User: The target is an HTH hxlR-type domain-containing protein from Cuniculiplasma: MMMNTVNKNQEICPIVETIKVIGGKWELTIIRYLSDRPMRFNELLRNAHGISSRTLSRILKILMEKGLVKRELISLQPVVVLYSLTESGSEIRPVIDALRKWGEKYITSGENTIY

The starting antibody Fv, with heavy (HC) and light (LC) chains each numbered sequentially, is: VH: QVQLQQSGAELVKPGASVKLSCKASGYSFTHYFMYWVKQRPGQGLEWIGEINPSNGVTNFNEKFKSKATLTVDKSSSTAYMQLSSLTSEDSAVYYCTRPPYSSYWGQGTLVTVSA VL: DIQMTQSPASLSVSVGETVTITCRASENIRGYLAWYQQKQGKSPQLLVYAASKLADGVPSRFSGSGSGTQYSLKINSLQSEDFGSYYCQHYLTSQPTFGGGTKLEIK

Folding the sequences together gives this model.
Amino acid sequence: MMMNTVNKNQEICPIVETIKVIGGKWELTIIRYLSDRPMRFNELLRNAHGISSRTLSRILKILMEKGLVKRELISLQPVVVLYSLTESGSEIRPVIDALRKWGEKYITSGENTIY
Amino acid sequence: QVQLQQSGAELVKPGASVKLSCKASGYSFTHYFMYWVKQRPGQGLEWIGEINPSNGVTNFNEKFKSKATLTVDKSSSTAYMQLSSLTSEDSAVYYCTRPPYSSYWGQGTLVTVSA
Amino acid sequence: DIQMTQSPASLSVSVGETVTITCRASENIRGYLAWYQQKQGKSPQLLVYAASKLADGVPSRFSGSGSGTQYSLKINSLQSEDFGSYYCQHYLTSQPTFGGGTKLEIK
Repeated sequence: MMMNTVNKNQEICPIVETIKVIGGKWELTIIRYLSDRPMRFNELLRNAHGISSRTLSRILKILMEKGLVKRELISLQPVVVLYSLTESGSEIRPVIDALRKWGEKYITSGENTIY
Repeated sequence: QVQLQQSGAELVKPGASVKLSCKASGYSFTHYFMYWVKQRPGQGLEWIGEINPSNGVTNFNEKFKSKATLTVDKSSSTAYMQLSSLTSEDSAVYYCTRPPYSSYWGQGTLVTVSA
Repeated sequence: DIQMTQSPASLSVSVGETVTITCRASENIRGYLAWYQQKQGKSPQLLVYAASKLADGVPSRFSGSGSGTQYSLKINSLQSEDFGSYYCQHYLTSQPTFGGGTKLEIK
């Protein structure tokens, strides 16, 4: 049997692909806020202090394209639009908690913030 | 193991103020909103408001906006609620709690307003 | 604000019976509904979130259902530890509100 080593399938690393989606500072922060309840755009903007409206829009678009966030129009008078986690989006939360615990132990450990 | 430990019962006079505390342990304090809930004797639950411990951003039930002040101390993982201008209507048990999908409740603090 | 109307206000039942508690929202809450149990002298504890998802450690005899404005909590084969008060809560918006509660008593 002839092996086609020149045409071998490109391998996809799930961790690398995940980091491409959620690896920025703001992506995980937005997911955390939406874990609590659906939020309006301006609620997210207020809670994610320092994020620009343009950046928030871009992140929400990417998260929706990846199926982690959904956008729903819930009222026309007044117009109310909410963002929320999808089922798959809500399943990332244990991963975030594990990253936080590991980071506290090995990355930020030894820092003394009380003098 | 997640715990929300609230301060002890308060007996206070009308017109005074009281500051209740809720000390969190067993989880990353800044990663979850903190809710405050009121329960008068023989009555149901009322949502007072929420605070984002990472930056101090608050959101209130309009009924309580002039009554309650929410703050946090990140270094001690403690949330506070100050109730001002107390009347007999403020006599209740007050709970701190996390949002529904990962709900934990403090044991409650009884506030009794008595002339 | 969205109002939550809970019924019945109280219910007297025997161990082993099946109980259904209902909660009606004044507006469509899109399944963002939680159920809590509060035993006498204790803090509330989450039973159900997202209308139908059981919280960790909650026995399978509890189930939540509903959509839109109508939601139910069902307790199959009631146990003695299930007596107490039950509350629904919506969390669709930044103004979450509770139902008035249902007191479940031993007949």

Model: Every structure and binding outcome discussed here is computed rather than measured.

User: The first design is HC H31Y with LC G31N/L92F. HC H31 rests against target R32 and R100, LC L92 meets target L82, and LC G31 has no stable partner. Does it bind more tightly than the start?

Model: Yes, it is predicted to, and becomes the current lead. HC Y31 keeps both arginines and adds a backbone hydrogen bond with target R32. LC F92 spreads across target P38, I74 and L82, while LC N31 stays unengaged. The larger rings probably bury more surface, though their contributions cannot be separated.

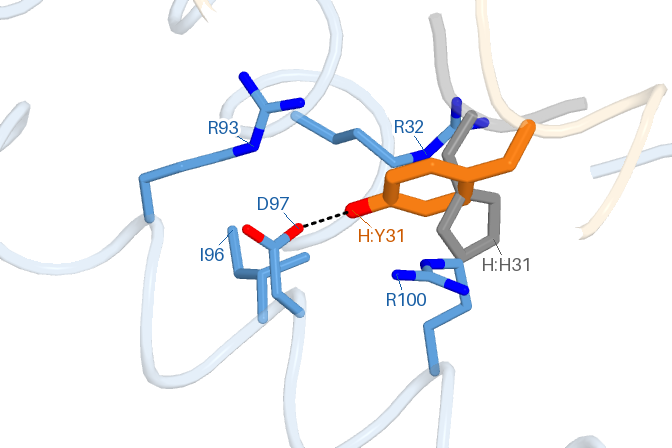
HC H31Y near target R32 and R100, with the old side chain gray, the new one orange and target residues blue. These views use one predicted model apiece and draw its polar contacts as dashes; the text goes by what most predictions agree on, which may be fewer bonds.

User: Does LC F92W/S94W/P96L outperform the current lead? LC F92 covers that nonpolar patch, LC S94 grazes target R37 and E43, and LC P96 has no regular contact.

Model: It does in the predictions, and all three edits carry forward. LC W92 adds target E72, LC W94 lies against target R40, V80 and L82, and LC L96 brushes target R37. Two broad indoles plausibly cover this patch more completely.

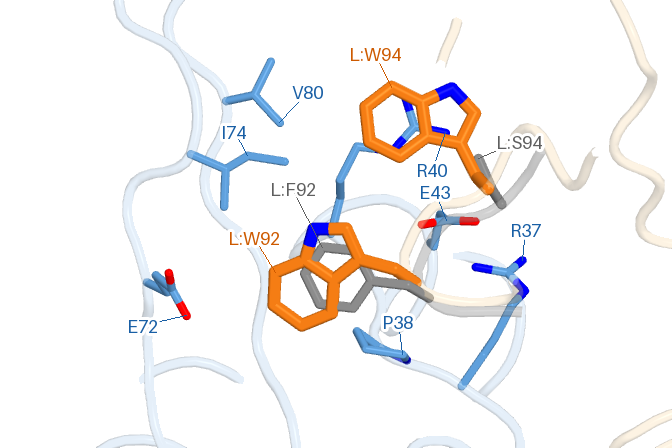
LC F92W/S94W with target P38, R40, E72, I74 and V80.

User: Does HC S28V/N52H with LC Y32F cost any binding? HC S28 hydrogen-bonds to target E104, HC N52 to target Y33 and N47, and LC Y32 sits on target P38.

Model: Yes, predicted binding falls sharply. HC V28 and H52 touch target E104 and Y33 respectively without those hydrogen bonds, while LC F32 keeps target P38. Losing the polar pairings may explain it.

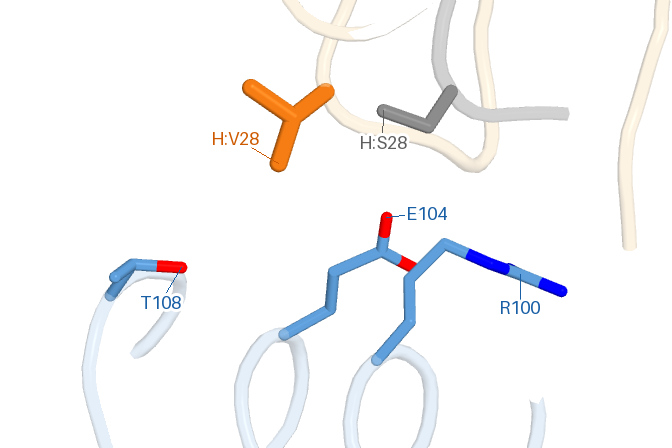
HC S28V near target R100, E104 and T108.

User: Would HC Y31F/S54G help or hurt? In the current lead, HC Y31 touches target R32, R100 and Y115 and hydrogen-bonds to target D97. HC S54 bonds to the backbone of target Y115.

Model: Neither, really: predicted binding is similar, and the lead stays. The bonds to target D97 and Y115 go, but HC F31 keeps both arginines and reaches target I96. The ring seems to matter more than its hydroxyl.

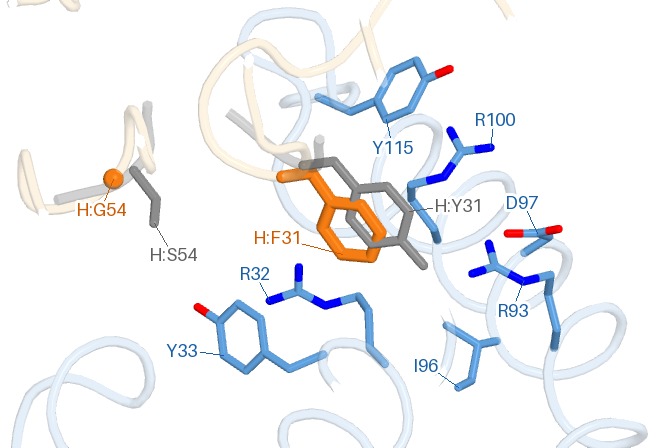
HC Y31F/S54G with target R32, I96, D97, R100 and Y115.

User: Does HC Y31F with LC N31G/W92L bind more tightly? HC Y31 bonds to target D97, LC N31 is free, and LC W92 spans target P38, E72, I74 and L82.

Model: No, the prediction is much weaker binding. LC L92 retains only target L82, and LC W94 loses its packing too. HC F31 again lacks the bond to target D97, but that was tolerated before, so shrinking LC W92 is the likelier cause.

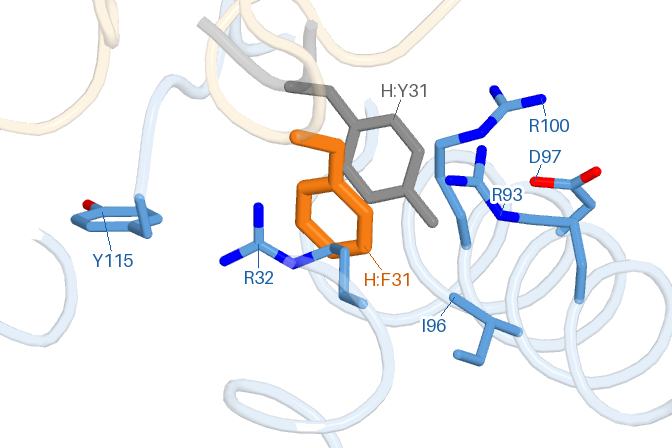
HC Y31F among target R32, D97 and R100.

User: Is it fair to say HC Y31R/N52T with LC Y32H outperforms the lead? The old residues contact the target at R32, D97, R100 and Y115; at Y33 and N47; and at P38, respectively.

Model: No, it is predicted to underperform badly. No reliable binding arrangement emerges, so there are no contacts to explain why.

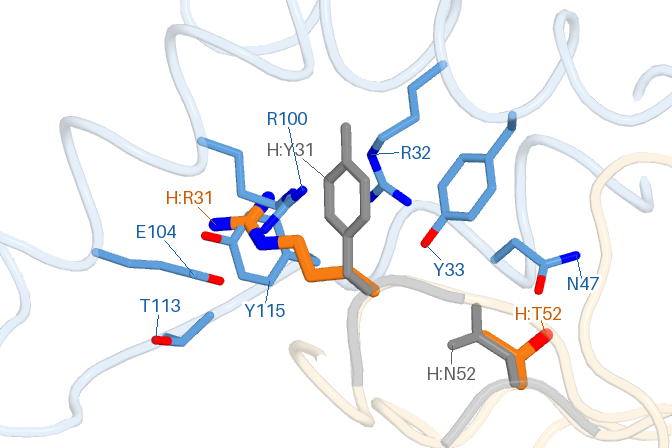
HC Y31R/N52T laid onto the earlier design's pose, near target R32, Y33, N47 and R100.

User: Do we lose anything through HC Y31E/V57F with LC W94K? HC Y31 lies against target R32 and R100, HC V57 against target R46, and LC W94 against target R40, V80 and L82.

Model: Yes, a great deal of predicted binding. HC E31 holds only target R32, LC K94 trades its patch for target R37, and HC F57 stays on target R46. Charged side chains appear to replace these rings poorly, even an acid beside arginines.

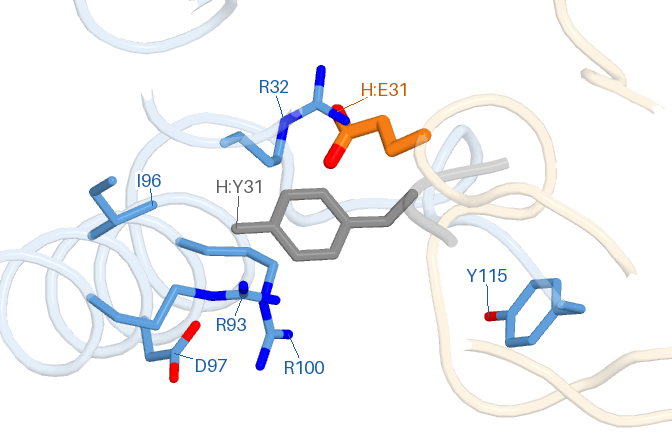
HC Y31E with target R32, D97 and R100.

User: Would HC Y31L with LC T93I/L96R help or hurt? HC Y31 has those same contacts, LC T93 skims target R37, I74 and L82, and LC L96 just reaches target R37.

Model: It is expected to hurt greatly. HC L31 loses target D97 and Y115, LC I93 remains peripheral, and LC R96 puts positive charge beside target R37. Repulsion may compound the reduced packing, which affects both LC tryptophans too.

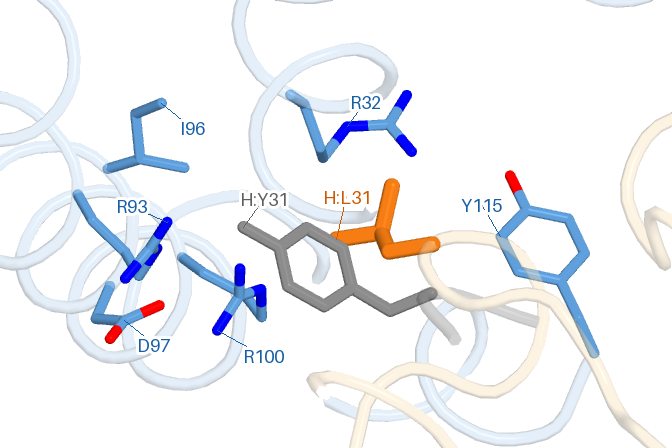
HC Y31L near target R32, D97, R100 and Y115.

User: Does HC S54V/V57A with LC R30I tighten binding? HC S54 bonds to target Y115, HC V57 touches target R46, and LC R30 forms a salt bridge with target E72.

Model: No, modelled binding is far weaker. HC V54 loses the hydrogen bond and LC I30 the salt bridge, while HC A57 still meets target R46. Since HC S54 was replaceable earlier, the missing bridge is a reasonable suspect.

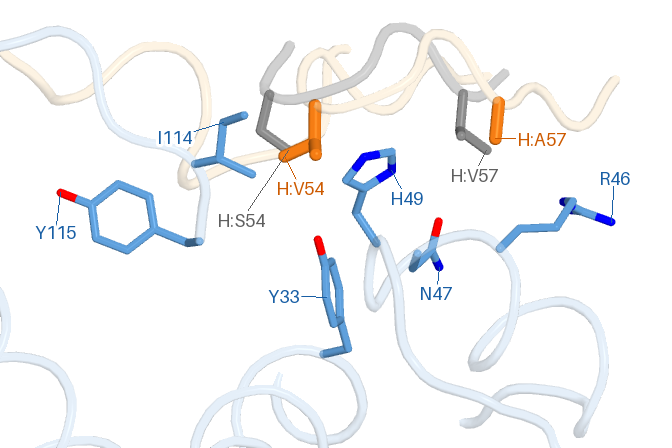
HC S54V/V57A with target Y33, R46, H49 and Y115.

User: Does HC N55Q with LC W92N beat the lead? HC N55 bonds to the backbone of target N47, and LC W92 covers the patch around target I74.

Model: No, it falls far behind in the predictions. HC Q55 shifts to target H49, LC N92 hardly reaches the patch, and LC W94 loses target L82. This again suggests that LC position 92 needs a large ring.

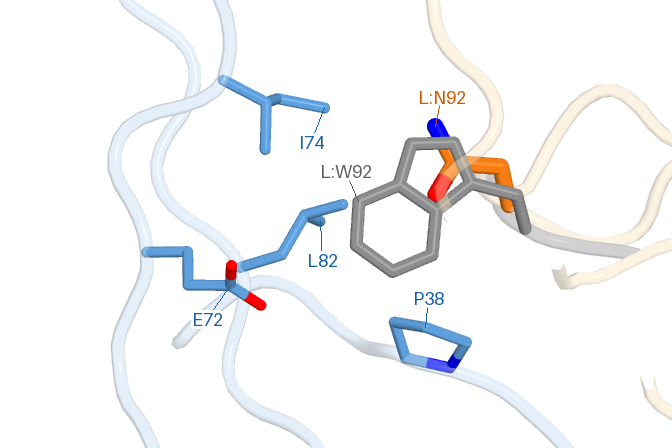
LC W92N with target P38, E72, I74 and L82.

User: Is there a cost to HC V57Y with LC R30K/Y91D? HC V57 meets target R46, LC R30 pairs with target E72, and LC Y91 grazes target D36, R37 and P38.

Model: Yes, a large predicted one. HC Y57 gains a hydrogen bond to target E43, LC K30 keeps the bridge, and LC D91 stays marginal. However, LC W92 loses target I74 and HC Y31 its bond to target D97. An acid near target D36 may be unfavorable, but the contacts give no clear cause.

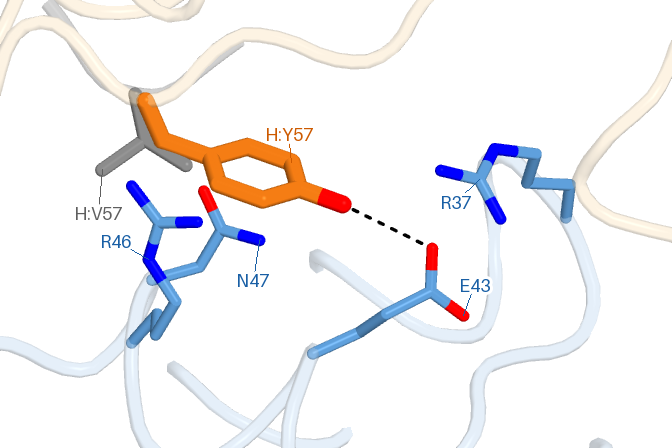
HC V57Y near target E43 and R46.

User: Would HC T30R/Y31I with LC Y91L help or hurt? HC T30 brushes target T113 and Y115, HC Y31 occupies its site by target R32, and LC Y91 lightly touches target D36 through P38.

Model: It hurts predicted binding. HC R30 reaches target N112 and LC L91 remains marginal, while HC I31 gives up target D97 and Y115. Isoleucine is probably an incomplete substitute for the flat ring.

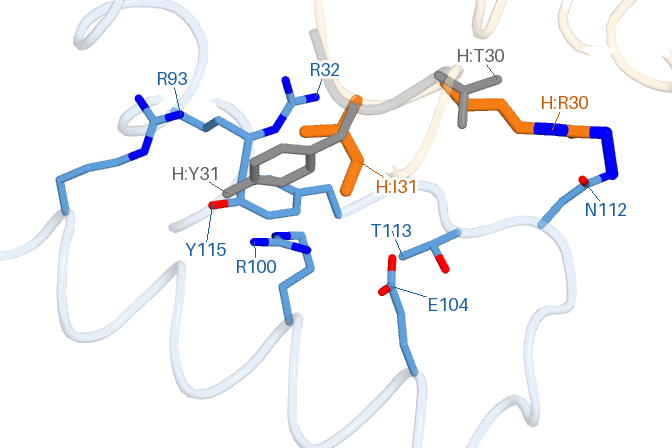
HC T30R/Y31I with target R32, R100, N112 and Y115.

User: Does HC S28Y/N52D with LC Y91F bind more tightly? HC S28 bonds to target E104, HC N52 to target Y33 and N47, and LC Y91 sits loosely by target R37.

Model: No, it is predicted to bind far less tightly. Its placement is too uncertain to read contacts from, although it shares the loss of HC N52 with earlier steep declines.

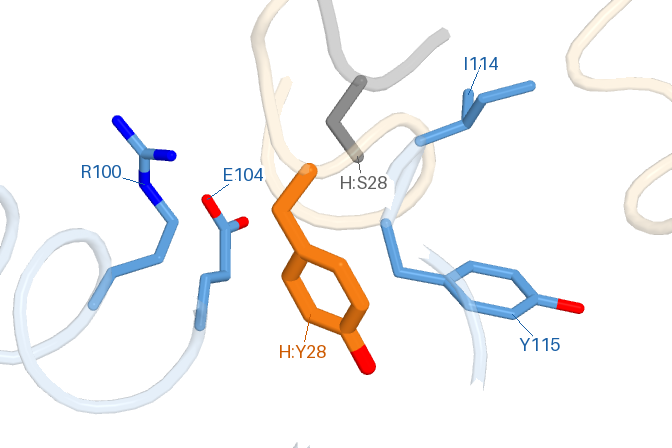
HC S28Y near target R100, E104 and Y115.

User: Does HC Y31R/V57A/P100E outperform the lead? HC Y31 rests on target R32 and R100, HC V57 on target R46, and HC P100 on target D36.

Model: No, computed binding is much poorer. HC R31 keeps only the backbone bond with target R32, and HC A57 makes little contact. HC E100 bridges to target R32 but sits near target D36. Lost packing and repulsion between the acids probably outweigh the new bridge.

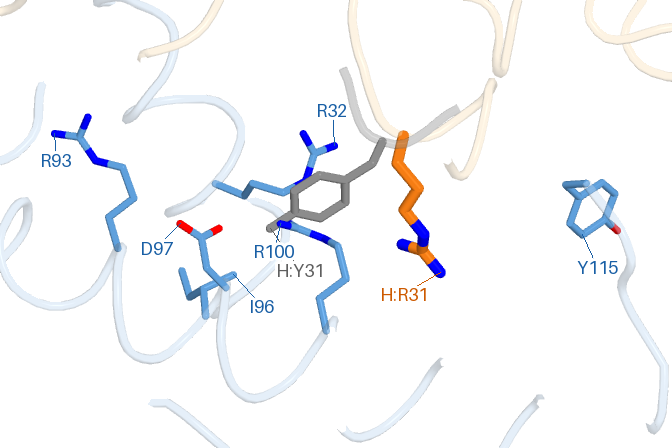
HC Y31R among target R32, R93, D97 and R100.

User: Does HC Y32S/N59I cost anything? HC Y32 only skims target R93 and R100, and HC N59 does likewise with target R37, R40 and E43.

Model: No, it gains predicted binding and becomes the current lead. HC I59 settles against target E43, while HC S32 has no lasting contact. HC S28, Y31 and P99 gain packing, and HC E50 no longer sits close to the like-charged target E43. The benefit may come from a better overall fit.

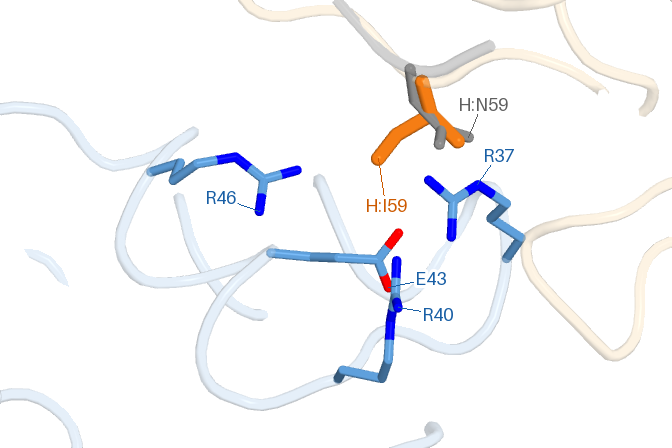
HC N59I with target R37, R40, E43 and R46.

User: Would HC N52L with LC Y32N/L96I help or hurt this lead? HC N52 bonds to target N47, LC Y32 rests on target P38, and LC L96 grazes target R37.

Model: It hurts severely in the model. HC L52 touches target Y33 and N47 but cannot make the hydrogen bond. LC N32 keeps target P38, LC I96 disengages, and HC S28 loses its contacts. The result fits a need for asparagine's polar geometry at HC position 52.

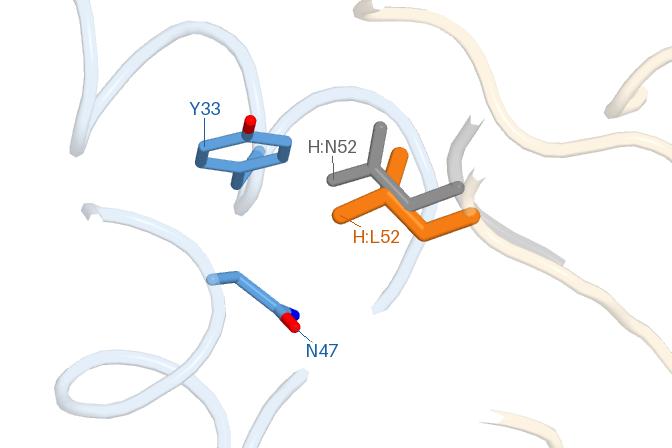
HC N52L beside target Y33 and N47.

User: Does HC N55G with LC Y32W/W94L bind more tightly? HC N55 bonds to target N47, LC Y32 meets target P38, and LC W94 covers target R40, V80 and L82.

Model: No, about as tightly by prediction, so the lead stands. HC G55 loses its bond and LC L94 leaves its patch. However, LC W32 and L94 both engage target R37, and LC K53 bridges to target E87, possibly offsetting the losses.

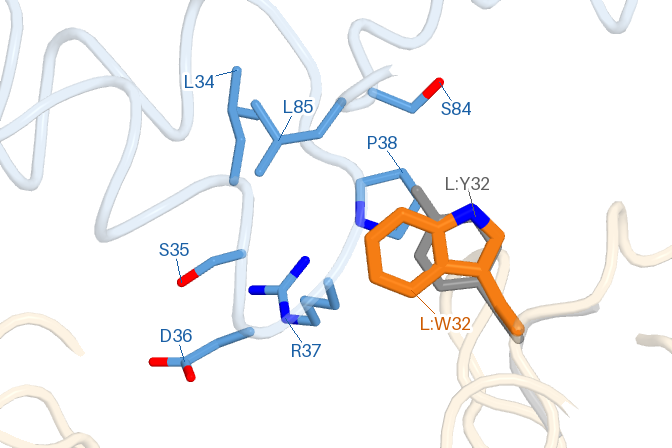
LC Y32W near target R37, P38 and S84.

User: Which design is best overall, and what does this target want?

Model: The best carries HC H31Y/Y32S/N59I and LC G31N/L92W/S94W/P96L, and is predicted to bind far better than the start: VH: QVQLQQSGAELVKPGASVKLSCKASGYSFTYSFMYWVKQRPGQGLEWIGEINPSNGVTIFNEKFKSKATLTVDKSSSTAYMQLSSLTSEDSAVYYCTRPPYSSYWGQGTLVTVSA VL: DIQMTQSPASLSVSVGETVTITCRASENIRNYLAWYQQKQGKSPQLLVYAASKLADGVPSRFSGSGSGTQYSLKINSLQSEDFGSYYCQHYWTWQLTFGGGTKLEIK

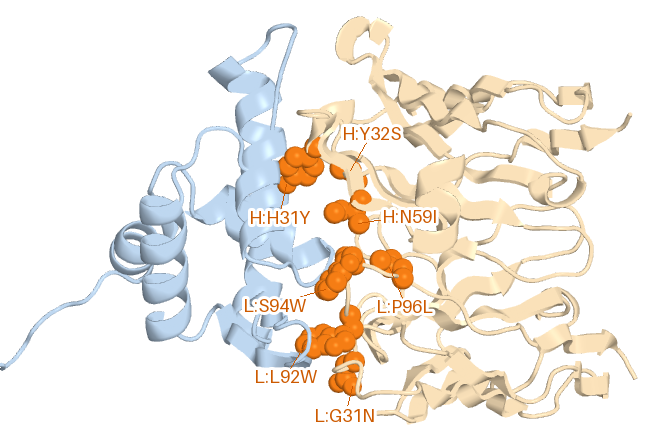
The final complex, with the target pale blue, the binder pale orange and side chains that differ from the start as orange spheres.

Because the edits come in groups, each position's preference is an inference. The predictions favor tyrosine or phenylalanine at HC 31, against target R32 and R100, and a large aromatic at LC 92, over target P38, I74 and L82. LC W94 extends that cover, though it can be replaced alongside other edits. They also favor the small HC S32 together with the nonpolar HC I59.

Around this packing, the favored design keeps hydrogen bonds from HC N52 to target N47 and HC S28 to target E104, plus salt bridges from LC R30 to target E72 and HC E50 to target R37. The predictions argue against charged or aliphatic residues at HC 31, shrinking LC 92, replacing HC N52, and placing like charges beside target D36 or R37.